# Mutating a nanobody against a bacterial transcriptional regulator

The target is a bacterial transcriptional regulator, or possibly one domain of it.

Target sequence: MSIRCEVTIRLDKCALFFKALSDETRRKIIELLKKQEMCVSEIVDNFSMAQPSITHHLSILKNAGLVDCKKVGKQVYYFVDCCCLEDCCKEIMKRFEVNL

The site spans strand residues K70, V72, Y77 and F79, loop residues including Q36, E37, G73 and D81, and helical residues including K35 and E42.

Starting nanobody: QVQLQESGGGLVQAGGSLRLSCAASGSISSFRFVDWDRQAPGKQRELVATISSRGRLNYADSVKGRFTISRDNAKNTVYLQMNSLKPEDTAVYYCNALIRTSSGKLSDYWGQGTQVTVSS

Predicted starting complex, target first:
């Protein structure tokens, strides 16, 4: 079951978001998926690493609520779904008394 | 609340054409994926065609070149144009959509199905 954005986001969820984004490969995967839904093999084609490594990165992104997936026939397509990030950023700014 | 309504099914002669429509009503923000499936009597439901919000297209091998999926975002409607119909295309056709509602929730919705019958 994928993690989807909820109205109330807690700091531990925000930690997962920022941990997921700290890795350069995961940031590049996000940039690819912003442009187009992709299956794992399509994502792998953009990197010089093995498919299990890409699949591991995708699982981290999915668990953090940054991407989700849908099965279409025999393929699983990943796409960006990060509606909770705004809430996490707002909570951090609130705690540090930063006004926007 | 979100509802899907299929239309456009019916009886057609082999070689003919039909256009199916799947219209969403309610407070939706976006279609993420829309699938057309079909189920013939005594057979398992199978994927026919898919369209995504970013333009990803997928077709079953049995319909490639004959069927075209498309959408009209202004009408919240997805179409399946079915050309060169064969008796083996006879089935109930279902619309399934992954929809983000106005509240931000992303969920699957199913239509009731529409019968397509192709006579020889």
């Amino acid at each position: 079951m994928s993690i989807r954005c909820e109205v109330t986001i807690r700091l531990d969820k925000c930690a997962l978001f920022f941990k997921a984004l700290s890795d350069e490969t995961r940031r590049k995967i996000i940039e690819l998926l912003k442009k187009q839904e992709m299956c794992v093999s399509e994502i792998v084609d953009n990197f010089s690493m093995a498919q299990p490594s890409i699949t591991h990165h995708l699982s981290i992104l999915k668990n953090a609520g940054l991407v989700d997936c849908k099965k279409v026939g025999k393929q699983v397509y990943y796409f960006v779904d990060c509606c909770c990030l705004e809430d996490c950023c707002k909570e951090i700014m609130k705690r540090f008394e930063v006004n926007l | 609340q979100v509802q899907l309504q299929e239309s456009g099914g019916g009886l057609v002669q082999a070689g003919g054409s039909l256009r199916l429509s799947c219209a969403a009503s309610g407070s939706i923000s976006s279609f993420r994926f829309v699938d057309w499936d079909r189920q013939a009597p005594g057979k398992q439901r199978e994927l026919v065609a898919t369209i995504s919000s970013r333009g990803r297209l997928n077709y079953a091998d049995s319909v490639k070149g004959r069927f075209t999926i498309s959408r009209d975002n202004a009408k919240n409607t997805v179409y399946l144009q079915m050309n060169s119909l064969k008796p083996e295309d006879t089935a109930v056709y279902y619309c399934n959509a992954l929809i983000r509602t106005s509240s931000g929730k992303l969920s699957d919705y199913w239509g009731q199905g529409t019968q397509v019958t192709v006579s020889s």

Numbering is sequential along each chain and follows no antibody scheme. All structures and outcomes are computed, with nothing measured. Each variant is made from, and compared with, the best design so far, called the reference. Mutations are always in the binder, and the residues they contact are the target's.

## F33E

Problem: F33 in CDR1 packs against the target's E37, K70, V72 and F79. Does F33E reduce predicted affinity?

Solution: Yes, predicted affinity falls, and the starting design remains the reference. No reliable pose emerges. Glutamate probably loses the ring's packing while bringing negative charge near E37.

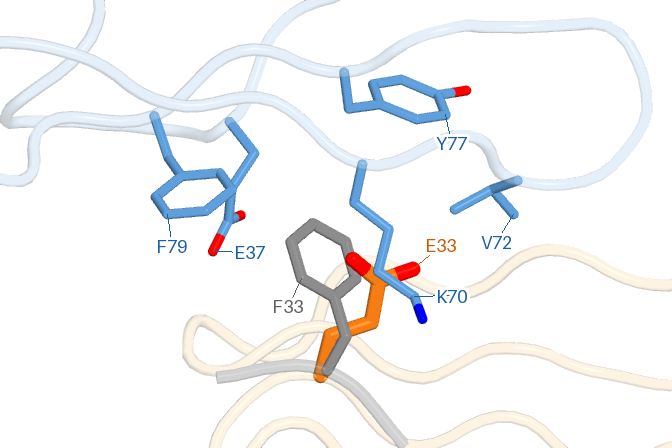
F33E overlaid on the reference pose near E37, K70, V72 and F79, with the old side chain gray, the new one orange and target residues blue. Here and below, any dashes link polar atoms that lie close in one sampled model; the text counts only contacts that most of the models share.

## N58Y

Problem: N58 in CDR2 rests against the target's V72. Does N58Y undermine the reference's predicted binding?

Solution: No, it improves it greatly and becomes the reference. Y58 covers both V72 and G73, and this broader packing apparently outweighs a lost salt bridge between binder D108 and target K70.

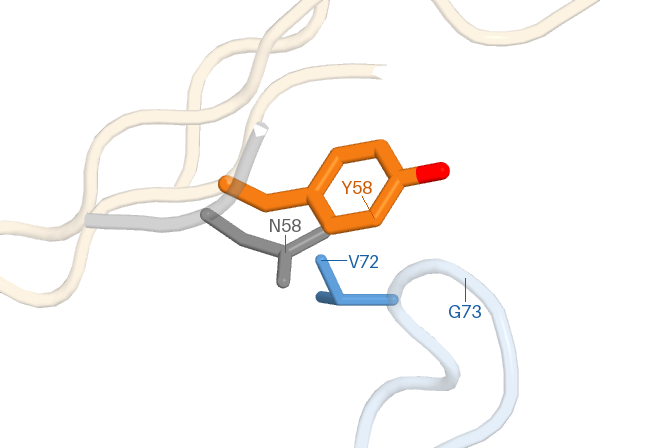
N58Y with target V72 and G73.

## S53K

Problem: S53 in CDR2 now only grazes the target's E37. Is S53K likely to strengthen binding?

Solution: Yes, predicted binding improves, and K53 is carried forward. Its backbone hydrogen-bonds to E37, while binder S52 and R54 gain packing against E37 and K35, respectively. No new salt bridge appears, so the benefit may come from a better-seated loop.

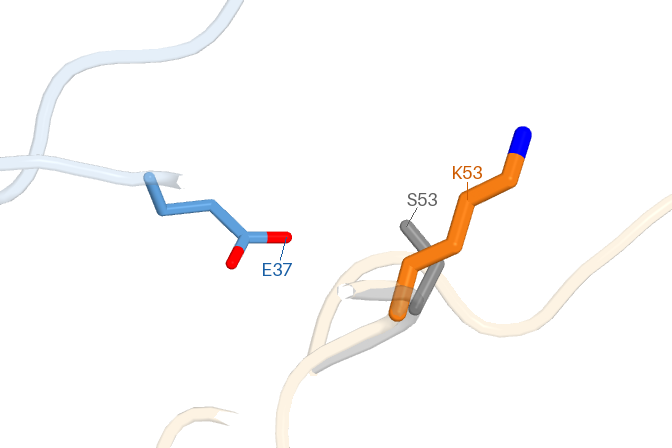
S53K with target E37.

## F33I

Problem: F33 lies against E37, K70, V72 and F79. Is the F33I variant predicted to outperform the reference?

Solution: No, it underperforms badly and is dropped. Its placement is uncertain. Hydrophobicity alone seems insufficient, perhaps because branched isoleucine cannot replace a broad, flat ring.

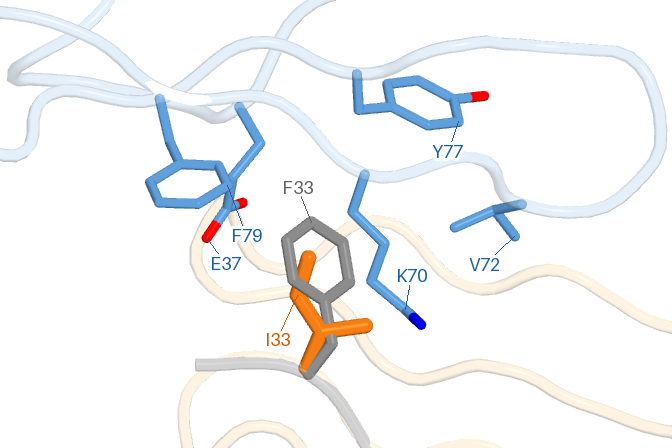
F33I overlaid on the reference pose near target E37, K70, V72 and F79.

## L57I

Problem: L57 in CDR2 has no stable target contact. Does L57I lower predicted affinity?

Solution: No, affinity seems steady, and L57 stays. Isoleucine makes no lasting contact either.

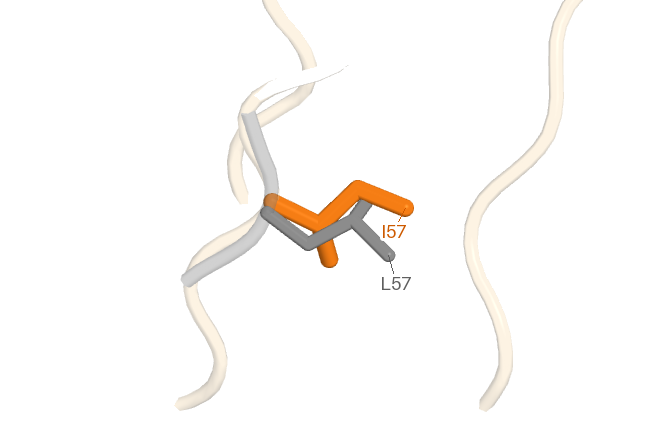
L57I, with no target residue close enough to draw.

## T50K, S52A, Y58W and S103F

Problem: In CDR2, T50 packs against V72, S52 touches and hydrogen-bonds to E37, and Y58 covers V72 and G73. S103 in CDR3 has no regular partner. Do T50K, S52A, Y58W and S103F together undermine predicted binding?

Solution: Yes, severely, and none is kept. The variant has no dependable pose. Removing the serine hydroxyl or crowding V72 could be responsible, but no single mutation can be blamed.

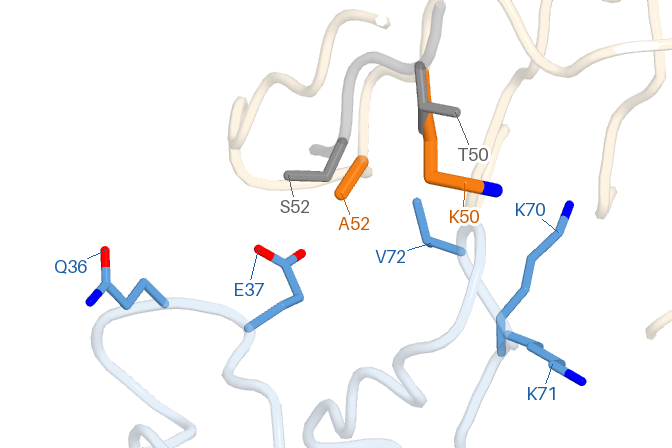
T50K and S52A near target Q36, E37, K70 and V72.

## R56Y

Problem: R56 in CDR2 forms a salt bridge with E42, hydrogen-bonds to the E37 backbone and leans on Y77. Is R56Y likely to strengthen binding?

Solution: No, it probably weakens it greatly, so R56 stays. Y56 packs against V72 and Y77 and hydrogen-bonds to Y77. These contacts apparently cannot replace the links that the long, positive arginine makes to E42 and E37.

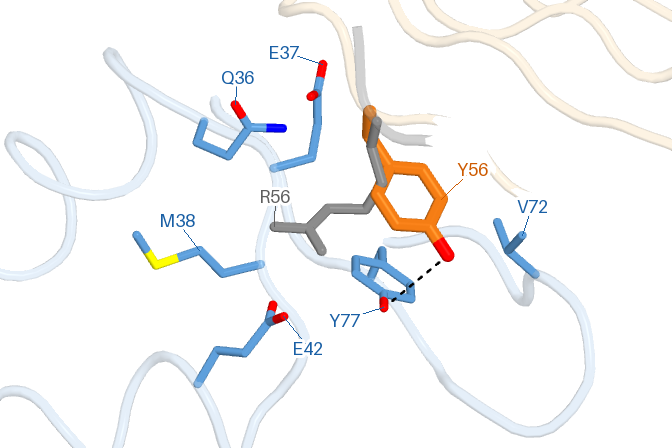
R56Y with target E37, E42, V72 and Y77.

## R100Y

Problem: R100 in CDR3 forms a salt bridge with D81. Is the R100Y variant expected to bind better than the reference?

Solution: No, predicted performance is on par, and R100 remains. Y100 only brushes F79, V80 and D81, suggesting that this salt bridge contributes little.

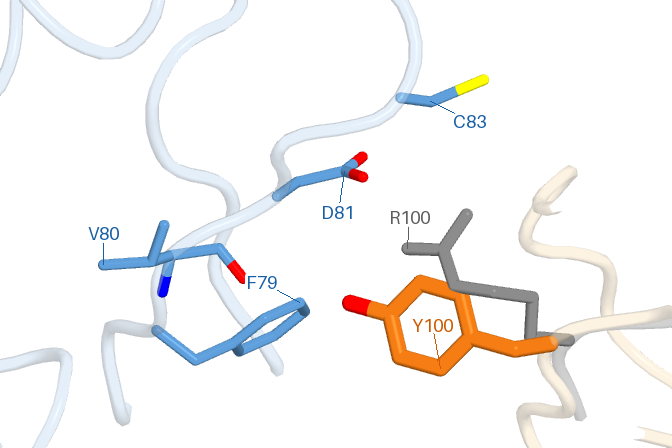
R100Y with target F79, V80 and D81.

## S30G, R54L, K105S and Y109F

Problem: R54 in CDR2 packs along K35, Q36 and E37, hydrogen-bonding to the K34 backbone and, through its own backbone, to Q36 and E37. S30 in CDR1 and K105 and Y109 in CDR3 lack steady contacts. Do S30G, R54L, K105S and Y109F reduce predicted affinity?

Solution: No, affinity seems to increase, and all four enter the reference. L54 keeps the packing and the backbone bond to E37. S105 grazes C5, G30 and F109 have no steady partners, and binder R32 gains packing against E37. Removing positive charge near the target's K34 and K35 may help, though no mutation's share is isolated.

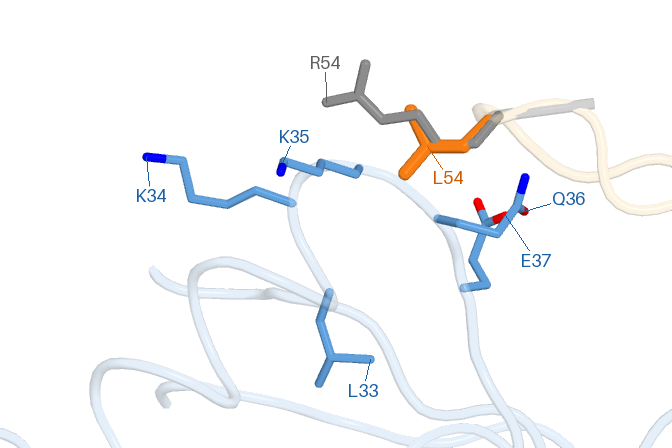
R54L with target K34, K35, Q36 and E37.

## L54I

Problem: L54 lies along K35, Q36 and E37, with a backbone hydrogen bond to E37. Does L54I undermine the reference's predicted binding?

Solution: Yes, substantially, so leucine stays. I54 touches Q36 and E37 but loses K35 and the hydrogen bond, and binder S52 stops packing against E37. Unlike leucine and arginine, isoleucine branches next to the backbone, which may unsettle the loop.

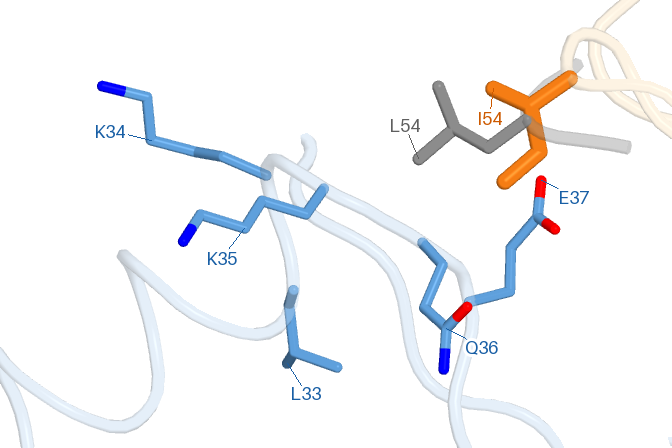
L54I with target K35, Q36 and E37.

## S103Q

Problem: S103 has no persistent target contact. Is S103Q likely to strengthen binding?

Solution: No, it is probably neutral and is not adopted. The longer glutamine finds no steady partner either.

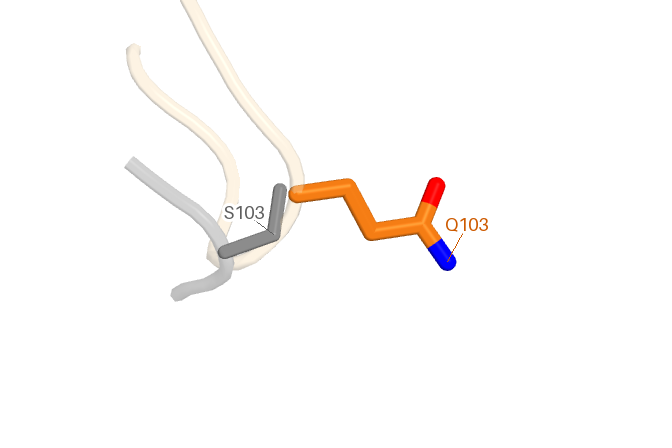
S103Q, with the old binder overlaid on the new pose and no target residue close enough to draw.

## F33D, D35Q, T50W and L98F

Problem: F33 packs against E37, K70, V72 and F79, and D35 in CDR1 forms a salt bridge with K70. T50 touches V72, and L98 in CDR3 grazes F79. Is a variant with F33D, D35Q, T50W and L98F predicted to outperform the reference?

Solution: No, it falls far short and is discarded. D33 sits near the like-charged E37, Q35 merely brushes K70, and binder R32 loses its packing against E37. W50 reaches V72 and Y77, while F98 skims K70 and F79. Repulsion and the lost ring and salt bridge plausibly outweigh these additions.

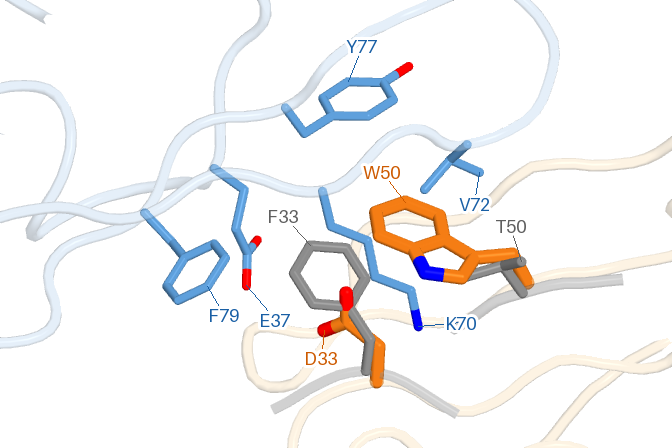
F33D and T50W with target E37, K70, V72, Y77 and F79.

## G55S

Problem: G55 in CDR2 makes only glancing contact with E37. Does G55S reduce predicted affinity?

Solution: No, affinity seems unchanged, and G55 stays. Serine's contact with E37 is just as faint.

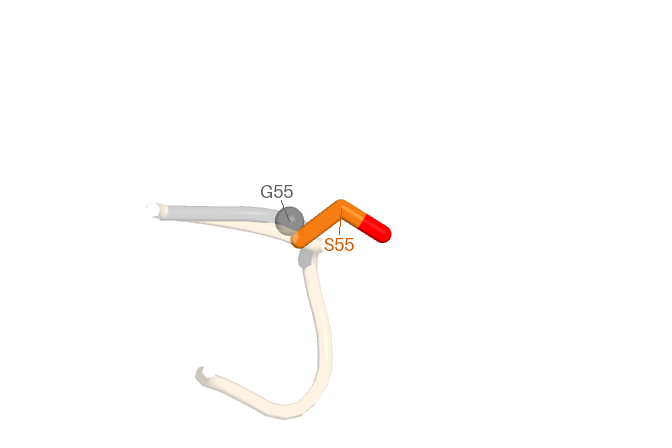
G55S, with no target residue close enough to draw.

## F33H

Problem: F33 sits among E37, K70, V72 and F79. Does F33H undermine predicted binding?

Solution: Yes, heavily, and the reference stands. No trustworthy pose results. Histidine is aromatic, but probably too small and polar to pack as phenylalanine does.

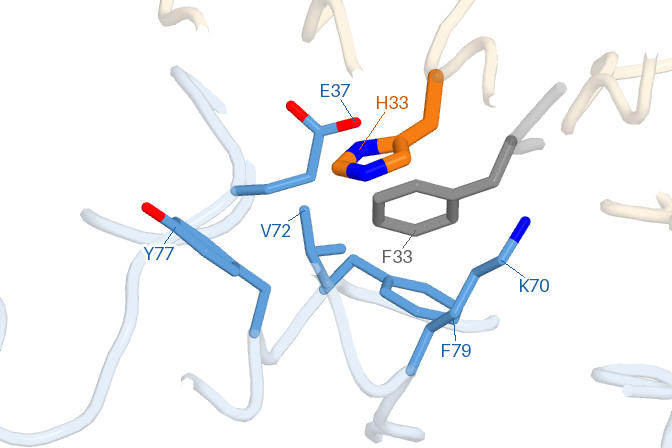
F33H near target E37, K70, V72 and F79.

## F33Y, G55Y, R56A and R100M

Problem: F33 contacts E37, K70, V72 and F79, G55 grazes E37, R56 engages E37, E42 and Y77, and R100 pairs with D81. Are F33Y, G55Y, R56A and R100M likely to strengthen binding?

Solution: No, they probably weaken it sharply, and none is retained. The pose is unresolved. Losing R56 is a plausible cause, given R56Y, so this variant cannot show whether tyrosine alone suits position 33.

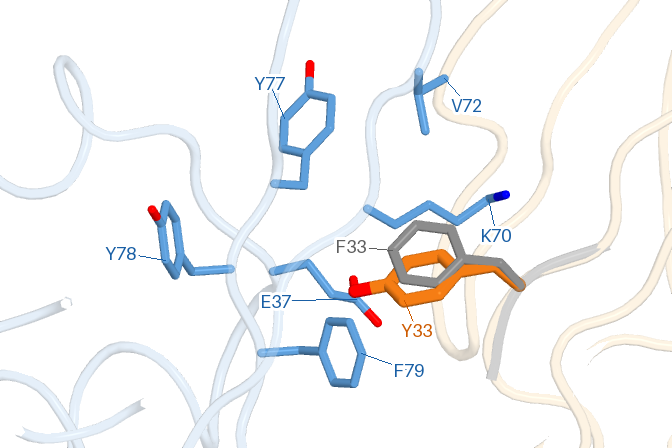
F33Y overlaid on the reference pose near target E37, K70, V72 and F79.

## F33D

Problem: F33 still packs against E37, K70, V72 and F79. Is a variant with F33D alone predicted to outperform the reference?

Solution: No, it does far worse, and F33 stays. It cannot be placed with confidence. Like glutamate, aspartate probably sacrifices packing and repels E37.

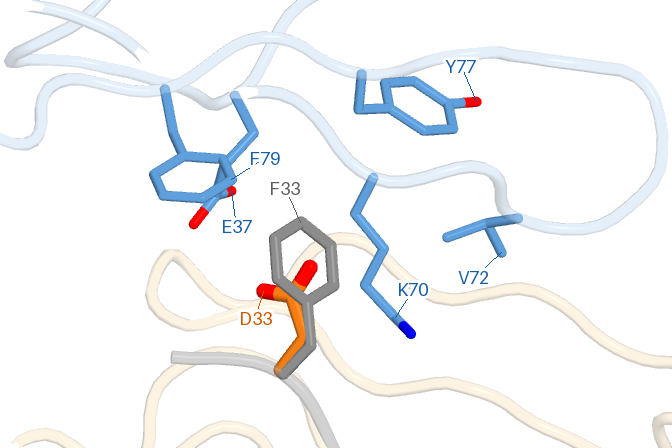
F33D overlaid on the reference pose near target E37, K70, V72 and F79.

## What the target wants from a binder

The best design carries S30G, S53K, R54L, N58Y, K105S and Y109F. It has a confidently modelled interface and is predicted to bind far better than the start.

Final sequence: QVQLQESGGGLVQAGGSLRLSCAASGSISGFRFVDWDRQAPGKQRELVATISKLGRLYYADSVKGRFTISRDNAKNTVYLQMNSLKPEDTAVYYCNALIRTSSGSLSDFWGQGTQVTVSS

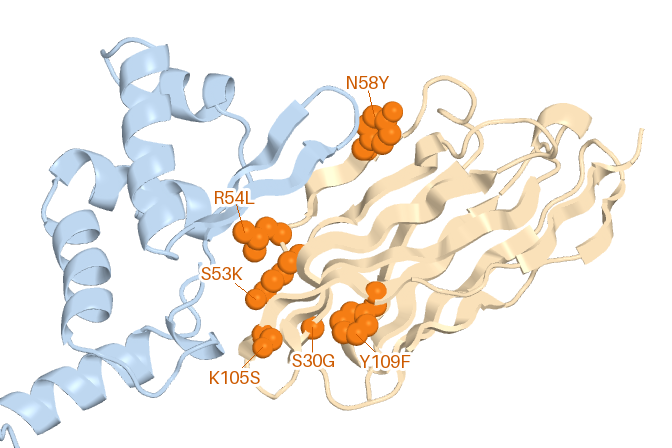
The final complex, with the target pale blue, the binder pale orange and side chains that differ from the start as orange spheres.

The predictions favor phenylalanine at binder position 33, packed among the target's E37, K70, V72 and F79, and tyrosine at 58, covering V72 and G73. They favor arginine at 56, linking E42 to the E37 backbone, and lysine over serine at 53. Leucine at 54 fits along K35 to E37, although its gain comes with other mutations.

Supporting binder contacts, none tested alone, include R32 and S52 with E37, D35 with K70, L47 and T50 with V72, and L106 with F79. Positions 55, 57, 100 and 103 tolerate the single mutations tried.

The predictions argue against acids, isoleucine or histidine at 33, isoleucine at 54, and trading the arginine at 56 for tyrosine.